Reading a minibinder interface, mutation by mutation

The target is a bacterial ketosteroid isomerase-like protein. The site on it combines one face of a helix, the neighboring strands and a few loop residues.

Target sequence: MSAEQNKAIVASFWQAFSTAKYDQALDHLDDQEFTWWIAGDKANFPLAGNRNKAEFAELLYGVADSCEDGITMTPSAWTVEGDRVAMEAESYAVVNGKVYNNLYHFLIVVKNGKIRQVKEYLDTTHASAVLC

The binder has 71 residues and lays two helices and a short tail across this site.

Starting binder sequence: MTKEEREELRLIAKEAFLAGMKELKEAKKELREAEASGSGNKEEIERLKREIEELREDIDKLWEMIYLFNN

The predicted pose of the binder on its target:
């Protein structure tokens, strides 16, 4: 698939994610081979680490339930080469009256029209303070 | 369009998107409560379903605008 097609698949995922269509978002992930990695030190940031599709789905629904008005991910810049989609993004949510407004870098690998790997880099101090 | 105009429109779209997401969550909560009550108020349930569908369409368009303005 072209780099533009791979970018479109990732954008479609974040649209479904950001509009609370979580089942549709998860349908973008490969059923056979998939990992979602979140950067950080697990001792200080419990969300850090590798998850398969089922584990990520559990995390996604848990985080969605914690947010008063859902969680929005807004892509702001892209670098795409072949199967590798690098993306800058901003999140917004309200959790127990606290604003969660983080900045991210994602490296996303797309194979055969499905997301195979996600590497999530973020401000773990802010995420720990609001989400943990 | 200028870079400054694009950024202004992006911020307007982002604000509208966030407001729409809040309205969507509120409408979904009202629908769940109406369905759980068992009162049989079909008119209210159908109104809420139409409102939710319209909100989802608007929210999708707003997200697409933000995406386009970031590119």
């Amino acid at each position: 698939m072209s780099a533009e097609q791979n970018k479109a698949i990732v954008a479609s995922f974040w649209q479904a994610f950001s509009t609370a269509k979580y089942d549709q978002a998860l349908d973008h992930l490969d059923d056979q081979e998939f990992t979602w990695w979140i950067a950080g030190d697990k001792a200080n940031f419990p969300l850090a680490g590798n998850r398969n599709k089922a584990e990520f789905a559990e995390l996604l629904y848990g985080v969605a339930d914690s947010c008063e008005d859902g969680i929005t991910m807004t892509p702001s810049a892209w670098t795409v080469e072949g199967d590798r989609v690098a993306m800058e993004a901003e999140s917004y949510a309200v959790v127990n009256g606290k604003v969660y407004n983080n900045l991210y870098h994602f490296l996303i690998v797309v194979k055969n029209g499905k997301i195979r790997q996600v590497k999530e880099y973020l401000d773990t101090t802010h995420a720990s303070a609001v989400l943990c | 369009m200028t870079k400054e105009e694009r950024e202004e429109l992006r911020l307007i779209a982002k604000e509208a998107f966030l407001a729409g997401m809040k309205e969507l969550k509120e409408a979904k909560k009202e629908l769940r409560e109406a369905e759980a009550s068992g009162s049989g108020n079909k008119e209210e349930i159908e109104r809420l379903k139409r409102e939710i569908e319209e909100l989802r369409e608007d929210i999708d368009k707003l997200w697409e605008m933000i995406y386009l303005f970031n590119n």

Every structure and outcome here is computed from a model, not measured. Each trial mutates the parent sequence, meaning the best binder so far, and is compared with it. Mutations are carried forward only where stated.

Trial 1. What do p.Phe17Thr, p.Met21Ser and p.Asn71Ile do together? In the binder's first helix, Phe17 rests against target Ser18, Thr19 and Thr72, and Met21 against target Thr19. In the tail, Asn71 hydrogen-bonds to target Lys7 and Trp78.

Prediction: The variant ranks far lower and cannot be placed reliably on the target. Shrinking two nonpolar side chains probably uncovers target Thr19, but the three effects cannot be separated here.

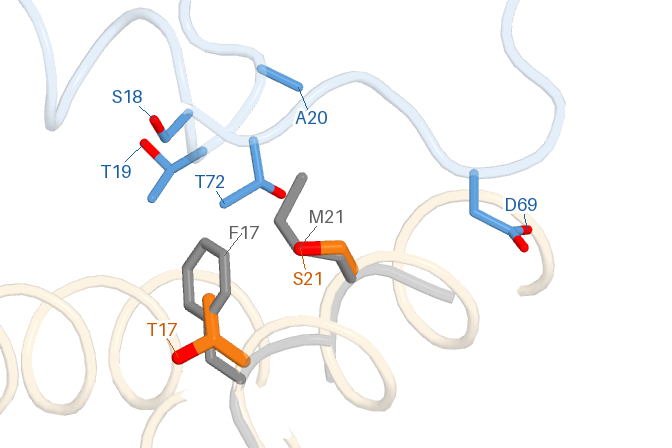
Binder p.Phe17Thr and p.Met21Ser near target Ser18, Thr19 and Thr72, with old side chains gray, new ones orange and target residues blue. Dashes in these pictures mark polar contacts in a single prediction; some don't hold up in repeat predictions, and the text doesn't count them.

Trial 2. How does p.Trp63Asn fare? Trp63, in the binder's second helix, lies against target Ala11, Trp14, Gln15 and Pro75 and hydrogen-bonds to the backbone of target Met73.

Prediction: The mutation is predicted to diminish binding greatly, and no dependable complex emerges. Asparagine can donate a hydrogen bond, but it probably cannot fill the space between the target's helix and strand as a broad indole ring does.

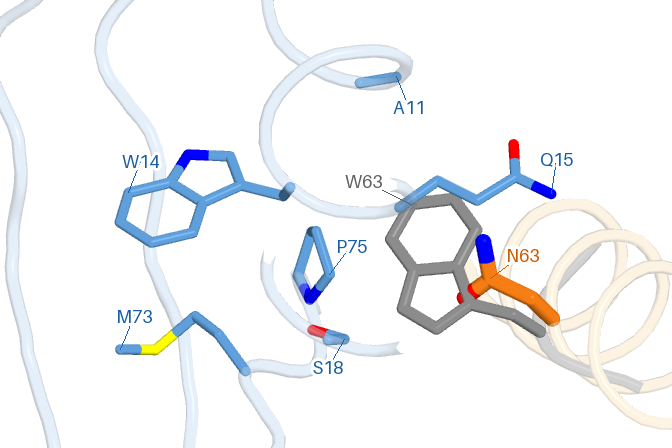
Binder p.Trp63Asn among target Ala11, Trp14, Gln15, Met73 and Pro75.

Trial 3. What follows from p.Tyr67Trp? Binder Tyr67, a helical turn beyond Trp63, touches target Ala11 and Trp78.

Prediction: The change is predicted to be tolerated, with about the same rank. The tryptophan keeps both partners and adds target Lys7, Pro75 and Met87. Contacts elsewhere come and go, and losses such as the hydrogen bond from binder Asn71 to target Trp78 may offset the wider packing.

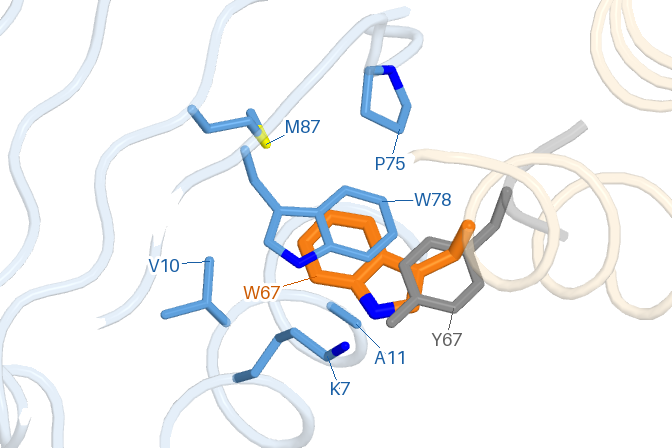
Binder p.Tyr67Trp with target Lys7, Ala11, Pro75, Trp78 and Met87.

Trial 4. What is the effect of p.Phe17Asn alone? The binder's phenyl ring spans target Ser18 and Thr19 on the helix and Thr72 on the strand.

Prediction: The calculation strongly disfavors it and leaves the binder's position uncertain. Threonines offer methyl groups as well as hydroxyls, so this patch likely suits a large nonpolar cover. That reading also fits the threonine placed here in trial 1.

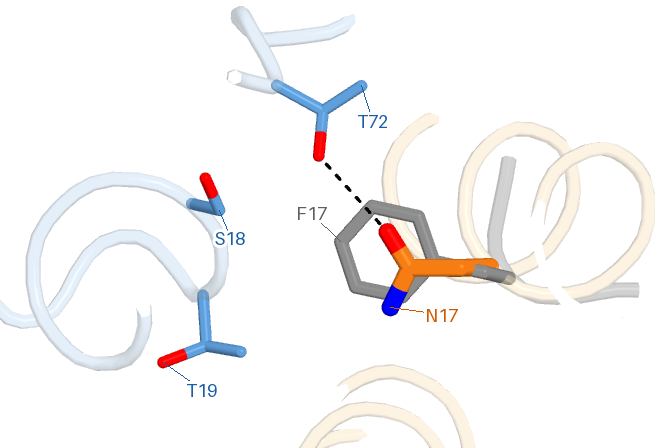
Binder p.Phe17Asn beside target Ser18, Thr19 and Thr72.

Trial 5. How does the design respond to p.Leu24Asn? Leu24, in the binder's first helix, makes no consistent contact with the target.

Prediction: It ranks lower, without a trustworthy bound arrangement. Target contacts do not explain this. Leucine favors helices more than asparagine does, so the cost may lie in the binder's own fold.

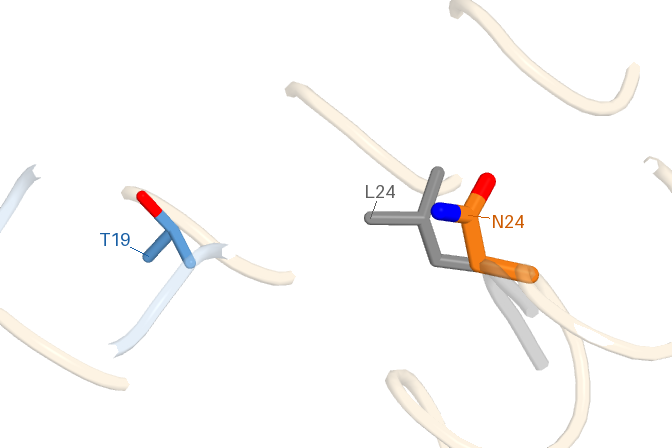
Binder p.Leu24Asn with target Thr19.

Trial 6. What comes of p.Lys29Arg? Lys29, further along the same binder helix, also has no lasting partner on the target.

Prediction: The swap is predicted to boost binding, and it enters the parent sequence. Arg29 keeps the positive charge and likewise makes no regular contact. Elsewhere, binder Lys14 and Phe17 reach target Thr74 and binder Asp60 hydrogen-bonds to target Gln15, while other contacts lapse, including binder Lys22 with target Asp69. Any benefit appears indirect.

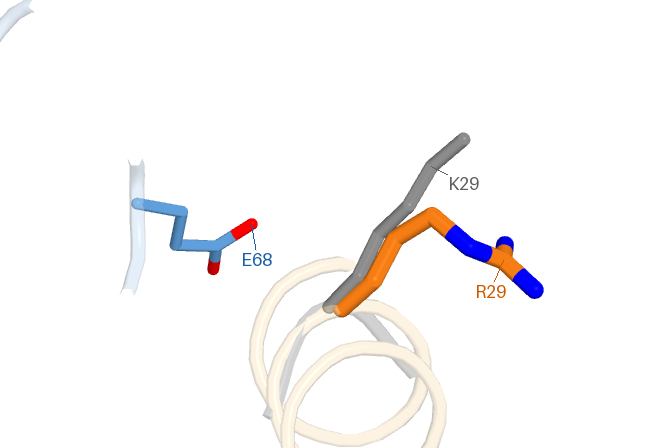
Binder p.Lys29Arg with target Glu68.

Trial 7. What does reversing a charge with p.Lys22Glu do? In the current parent sequence, Lys22 on the first helix has no persistent target contact.

Prediction: This variant ranks far higher and becomes the parent sequence. Glu22 finds no steady partner either, although binder Trp63 gains a hydrogen bond to target Ser18. The contacts hardly explain so large a gain. One possibility is a better charge balance along a lysine-rich helix.

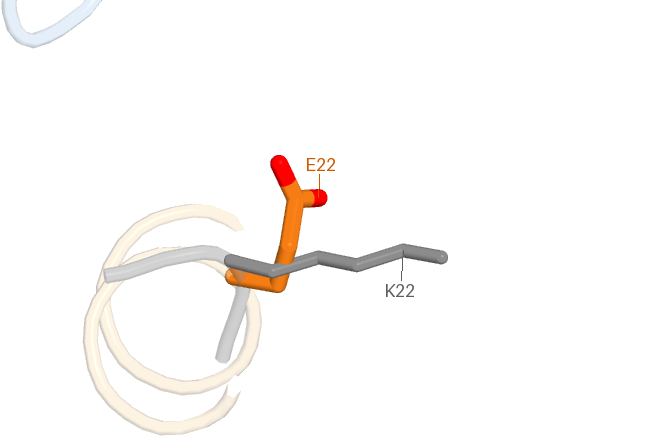
Binder p.Lys22Glu, with no target residue near enough to draw.

Trial 8. How do p.Lys25Arg, p.Lys28Arg and p.Asn70Arg fare as a set? Binder Lys25 touches target Glu68 and Asp69, and binder Lys28 forms a salt bridge with that aspartate. In the binder's tail, Asn70 lies along target Pro75, Ser76 and Trp78, hydrogen-bonding to Trp78 and the Pro75 backbone.

Prediction: The set is predicted to be severely damaging, and its placement is unresolved. Both lysine replacements preserve charge, making the tail mutation a plausible suspect, but this trial does not isolate it.

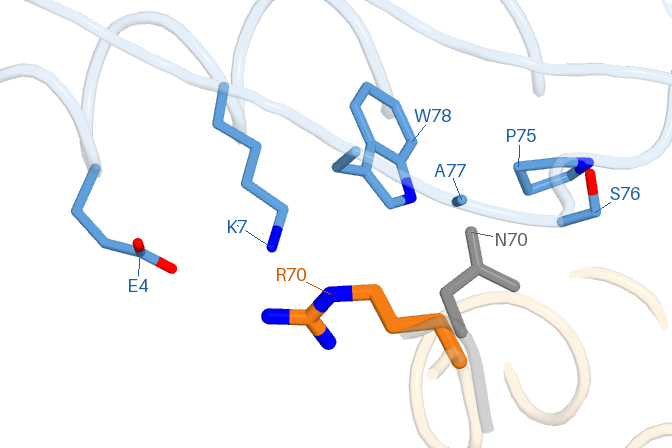
Binder p.Asn70Arg near target Glu4, Lys7, Pro75 and Trp78.

Trial 9. What if p.Asn70Gln lengthens that side chain by one carbon? The binder's original amide bonds to target Trp78 and the backbone of target Pro75.

Prediction: The longer amide is disfavored by the calculation. Gln70 keeps those bonds and adds one to the backbone of target Ala77, but binder Asn71 loses its backbone pairing with target Ser76 and Trp78. The extra length may push the tail off the strand, costing more than the new bond returns.

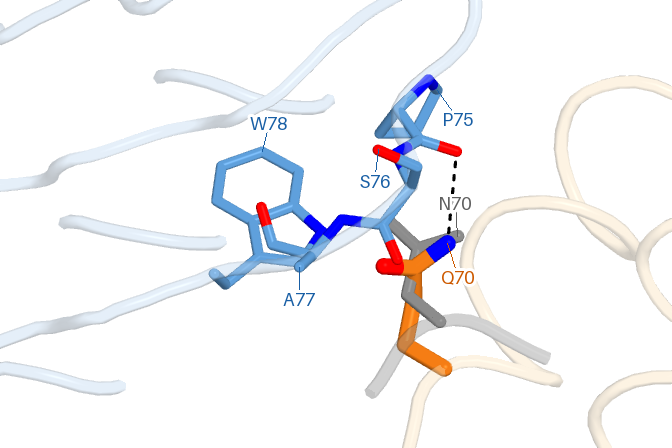
Binder p.Asn70Gln along target Pro75, Ser76, Ala77 and Trp78.

Trial 10. Where does p.Ile59Ser rank? Ile59, in the binder's second helix, only grazes target Thr19 in the parent sequence.

Prediction: It ranks about level and is not carried forward. Serine brushes the same threonine, which suggests that the isoleucine's bulk contributes little at this edge of the interface.

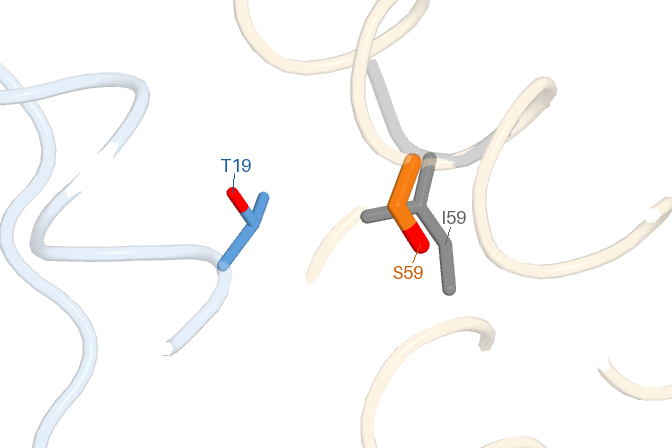
Binder p.Ile59Ser beside target Thr19.

Trial 11. What happens with p.Arg10Val, p.Tyr67Glu and p.Asn70Tyr? Binder Arg10 touches target Ser76, binder Tyr67 covers target Lys7, Ala11 and Trp78, and binder Asn70 bonds to target Pro75 and Trp78.

Prediction: Binding is predicted to diminish sharply, and the model settles on no clear complex. A charged group facing nonpolar surface and a bulky ring in the tail could each contribute, though no single mutation can be blamed.

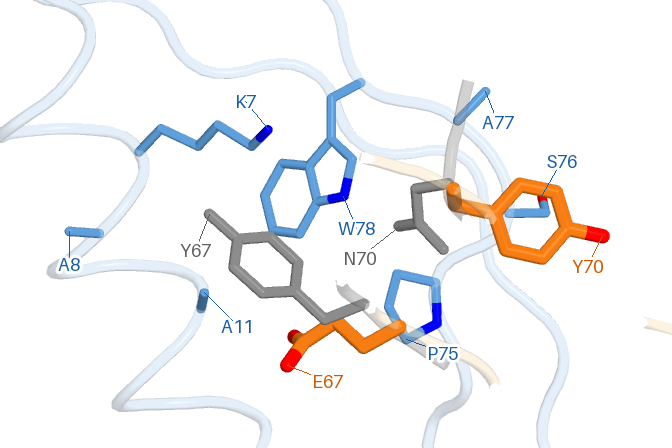
Binder p.Tyr67Glu and p.Asn70Tyr with target Lys7, Ala11, Pro75 and Trp78.

Trial 12. What does p.Trp63Glu do? Binder Trp63 sits among target Ala11, Trp14, Gln15 and Pro75, with hydrogen bonds to target Ser18 and the Met73 backbone.

Prediction: The variant ranks far lower, with no reliable placement. Glutamate lacks both the ring and its hydrogen-bond donor, and burying a charge in this uncharged pocket is probably costly.

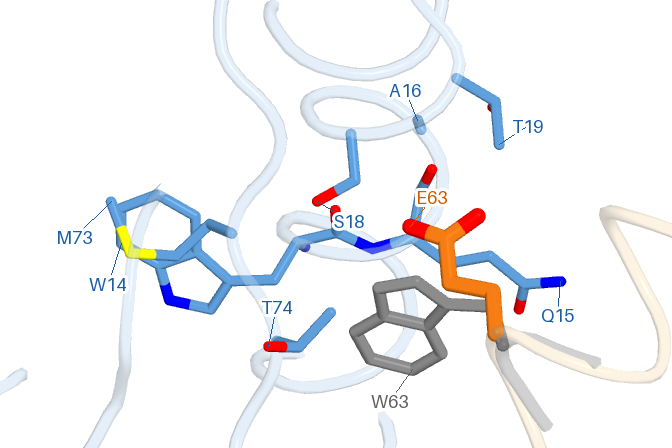
Binder p.Trp63Glu near target Trp14, Gln15, Ser18 and Met73.

Trial 13. And what of p.Trp63Tyr? It puts a phenol in place of the binder indole that stretches from target Ala11 and Trp14 to Pro75.

Prediction: Tyrosine is disfavored, though less severely than asparagine or glutamate. It hydrogen-bonds to the backbones of target Trp14 and Met73 and leans on Trp14, Gln15, Ser18 and Thr74, but misses Ala11 and Pro75. A single ring seems to fill only part of the pocket.

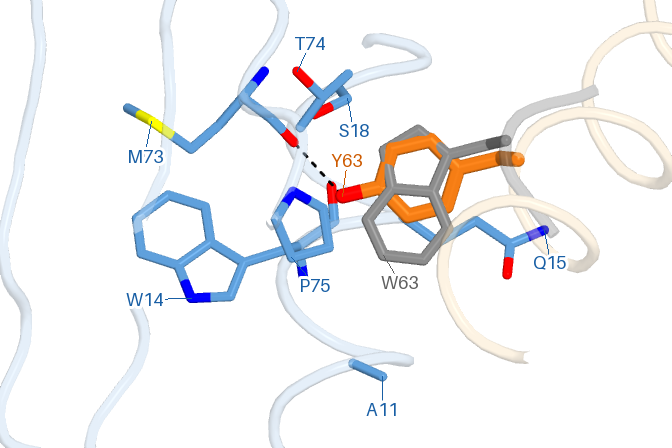
Binder p.Trp63Tyr among target Ala11, Trp14, Met73 and Pro75.

Trial 14. How does p.Asn70Arg behave on its own? It replaces the binder amide that bonds to target Trp78 and the Pro75 backbone.

Prediction: It is predicted to be damaging. Arg70 touches target Trp78 and forms a salt bridge with target Glu4, but comes close to the positive target Lys7. As with glutamine, binder Asn71 loses its backbone pairing, again suggesting that length is the problem. The drop is smaller than in trial 8, so the lysine replacements probably mattered there too.

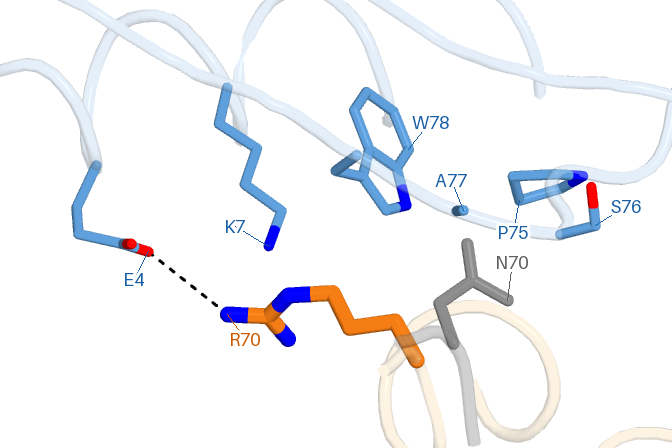
Binder p.Asn70Arg with target Glu4, Lys7, Ser76 and Trp78.

Trial 15. What results from p.Leu18Tyr? Leu18, in the binder's first helix, nestles against target Thr72 and Tyr92.

Prediction: The calculation disfavors it heavily. Tyr18 keeps target Tyr92 and hydrogen-bonds to target Glu90, but leaves Thr72. Distant hydrogen bonds also vanish, from binder Glu64 to target Gln15 and from binder Asn70 to target Pro75, so the larger ring may shift the whole binder.

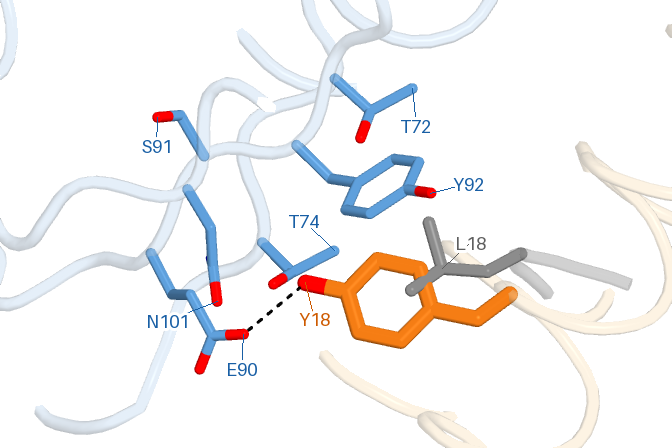
Binder p.Leu18Tyr beside target Thr72, Glu90 and Tyr92.

Trial 16. What do p.Arg56Asp, p.Ile59Ser and p.Asn70Ser do in combination? Arg56 and Ile59, on the binder's second helix, just skim target Thr19, while binder Asn70 bonds to target Pro75 and Trp78.

Prediction: The combination is predicted to be advantageous, and all three mutations join the parent sequence. Asp56 forms a salt bridge with target Lys21, and Ser59 still skims target Thr19. Ser70 gives up the bond to the target Pro75 backbone, which binder Arg10 now supplies, but keeps the one to target Trp78. The charge pair and the compact tail residue are both plausible causes, and neither is tested alone. Ser59 by itself made little difference in trial 10.

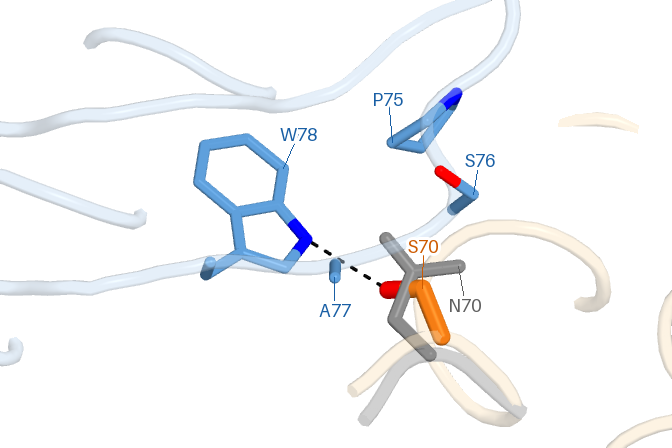
Binder p.Asn70Ser along target Pro75, Ser76, Ala77 and Trp78.

Trial 17. How does p.Tyr67Ile compare? The binder's tyrosine lies across target Lys7, Ala11 and Trp78.

Prediction: Isoleucine ranks lower. It touches target Ala11 and Pro75 but no longer Lys7 or Trp78, and binder Asp60 loses its salt bridge to target Lys21. Since tryptophan is tolerated here, the position seems to need the reach of an aromatic ring as well as nonpolar character.

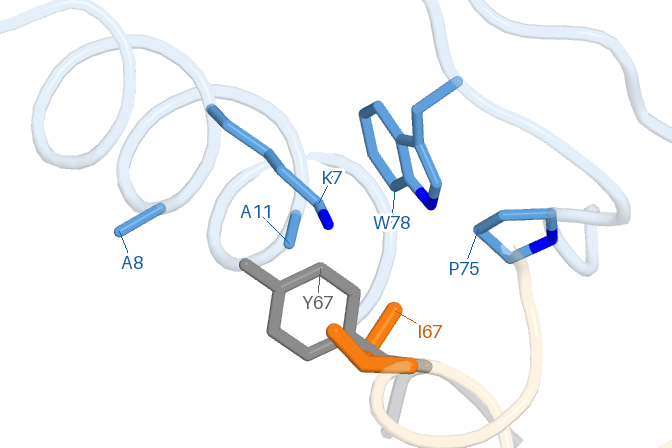
Binder p.Tyr67Ile with target Lys7, Ala11, Pro75 and Trp78.

Trial 18. What does removing a charge with p.Glu22Gln do? Binder Glu22 now makes glancing contact with target Tyr92.

Prediction: Predicted binding is essentially unchanged, and the parent sequence keeps glutamate. Gln22 lightly touches target Asp69. The gain in trial 7 may therefore owe more to losing lysine than to adding a negative charge.

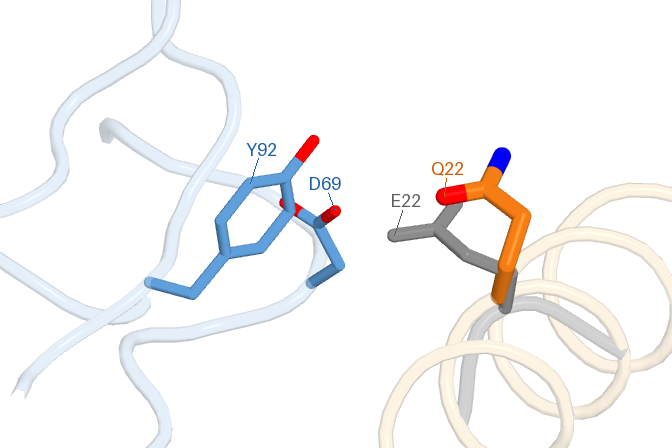
Binder p.Glu22Gln with target Asp69 and Tyr92.

Trial 19. What follows from p.Ser59Phe, p.Asp60Asn and p.Trp63His? Binder Ser59 grazes target Thr19. Binder Asp60 has a salt bridge to target Lys21 and a backbone hydrogen bond with target Gln15, and binder Trp63 fills the pocket between target Ala11, Trp14 and Pro75.

Prediction: Together they are predicted to diminish binding. Phe59 and Asn60 both meet target Thr19, but position 60 loses its salt bridge. His63 retains the hydrogen bonds to target Ser18 and Met73 yet, like tyrosine, misses Ala11 and Pro75. Either the smaller ring or the lost charge could be responsible.

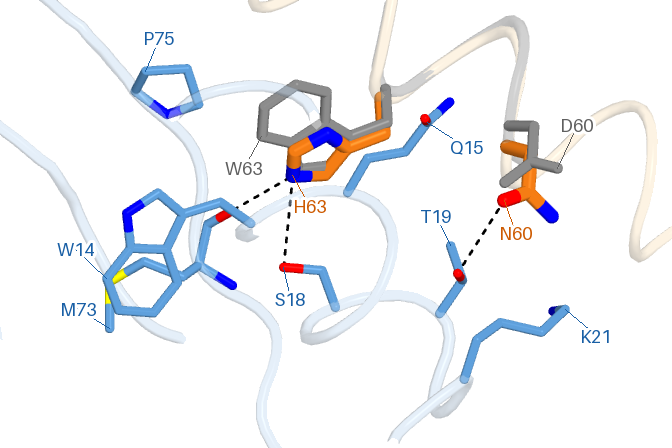
Binder p.Trp63His and p.Asp60Asn near target Trp14, Gln15, Ser18, Thr19 and Lys21.

The best design overall is the one from trial 16. It carries p.Lys22Glu, p.Lys29Arg, p.Arg56Asp, p.Ile59Ser and p.Asn70Ser, ranks far higher than the start and has a confidently modeled interface.

Final binder sequence: MTKEEREELRLIAKEAFLAGMEELKEAKRELREAEASGSGNKEEIERLKREIEELDEDSDKLWEMIYLFSN

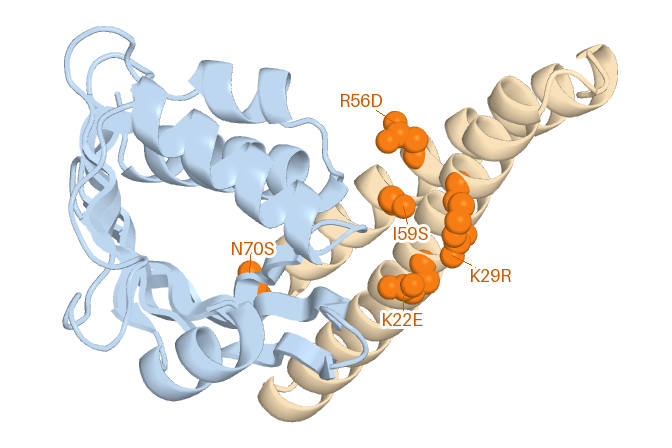
The final complex, with the target pale blue, the binder pale orange and side chains that differ from the start as orange spheres.

Against this target, the predictions favor a binder with an aromatic core: tryptophan at 63 between the target's helix and strand, phenylalanine at 17 over target Thr19 and Thr72, and tyrosine or tryptophan at 67 against target Ala11 and Trp78. Beside the core, they favor leucine at binder position 18 and a short polar residue at 70, which appears to let the tail pair with the target's strand. At the rim of the best design, binder Asp56 and Asp60 face target Lys21, and binder Lys14 faces target Glu90. Away from close contact, the calculation prefers glutamate or glutamine at binder position 22, leucine at 24 and arginine at 29.

The predictions argue against small polar residues at binder positions 17 and 63, smaller rings at 63, tyrosine at 18, losing the ring at 67 and long side chains at 70. They also caution against judging a mutation by one new hydrogen bond or salt bridge, since several variants gain one, lose contacts elsewhere and rank lower.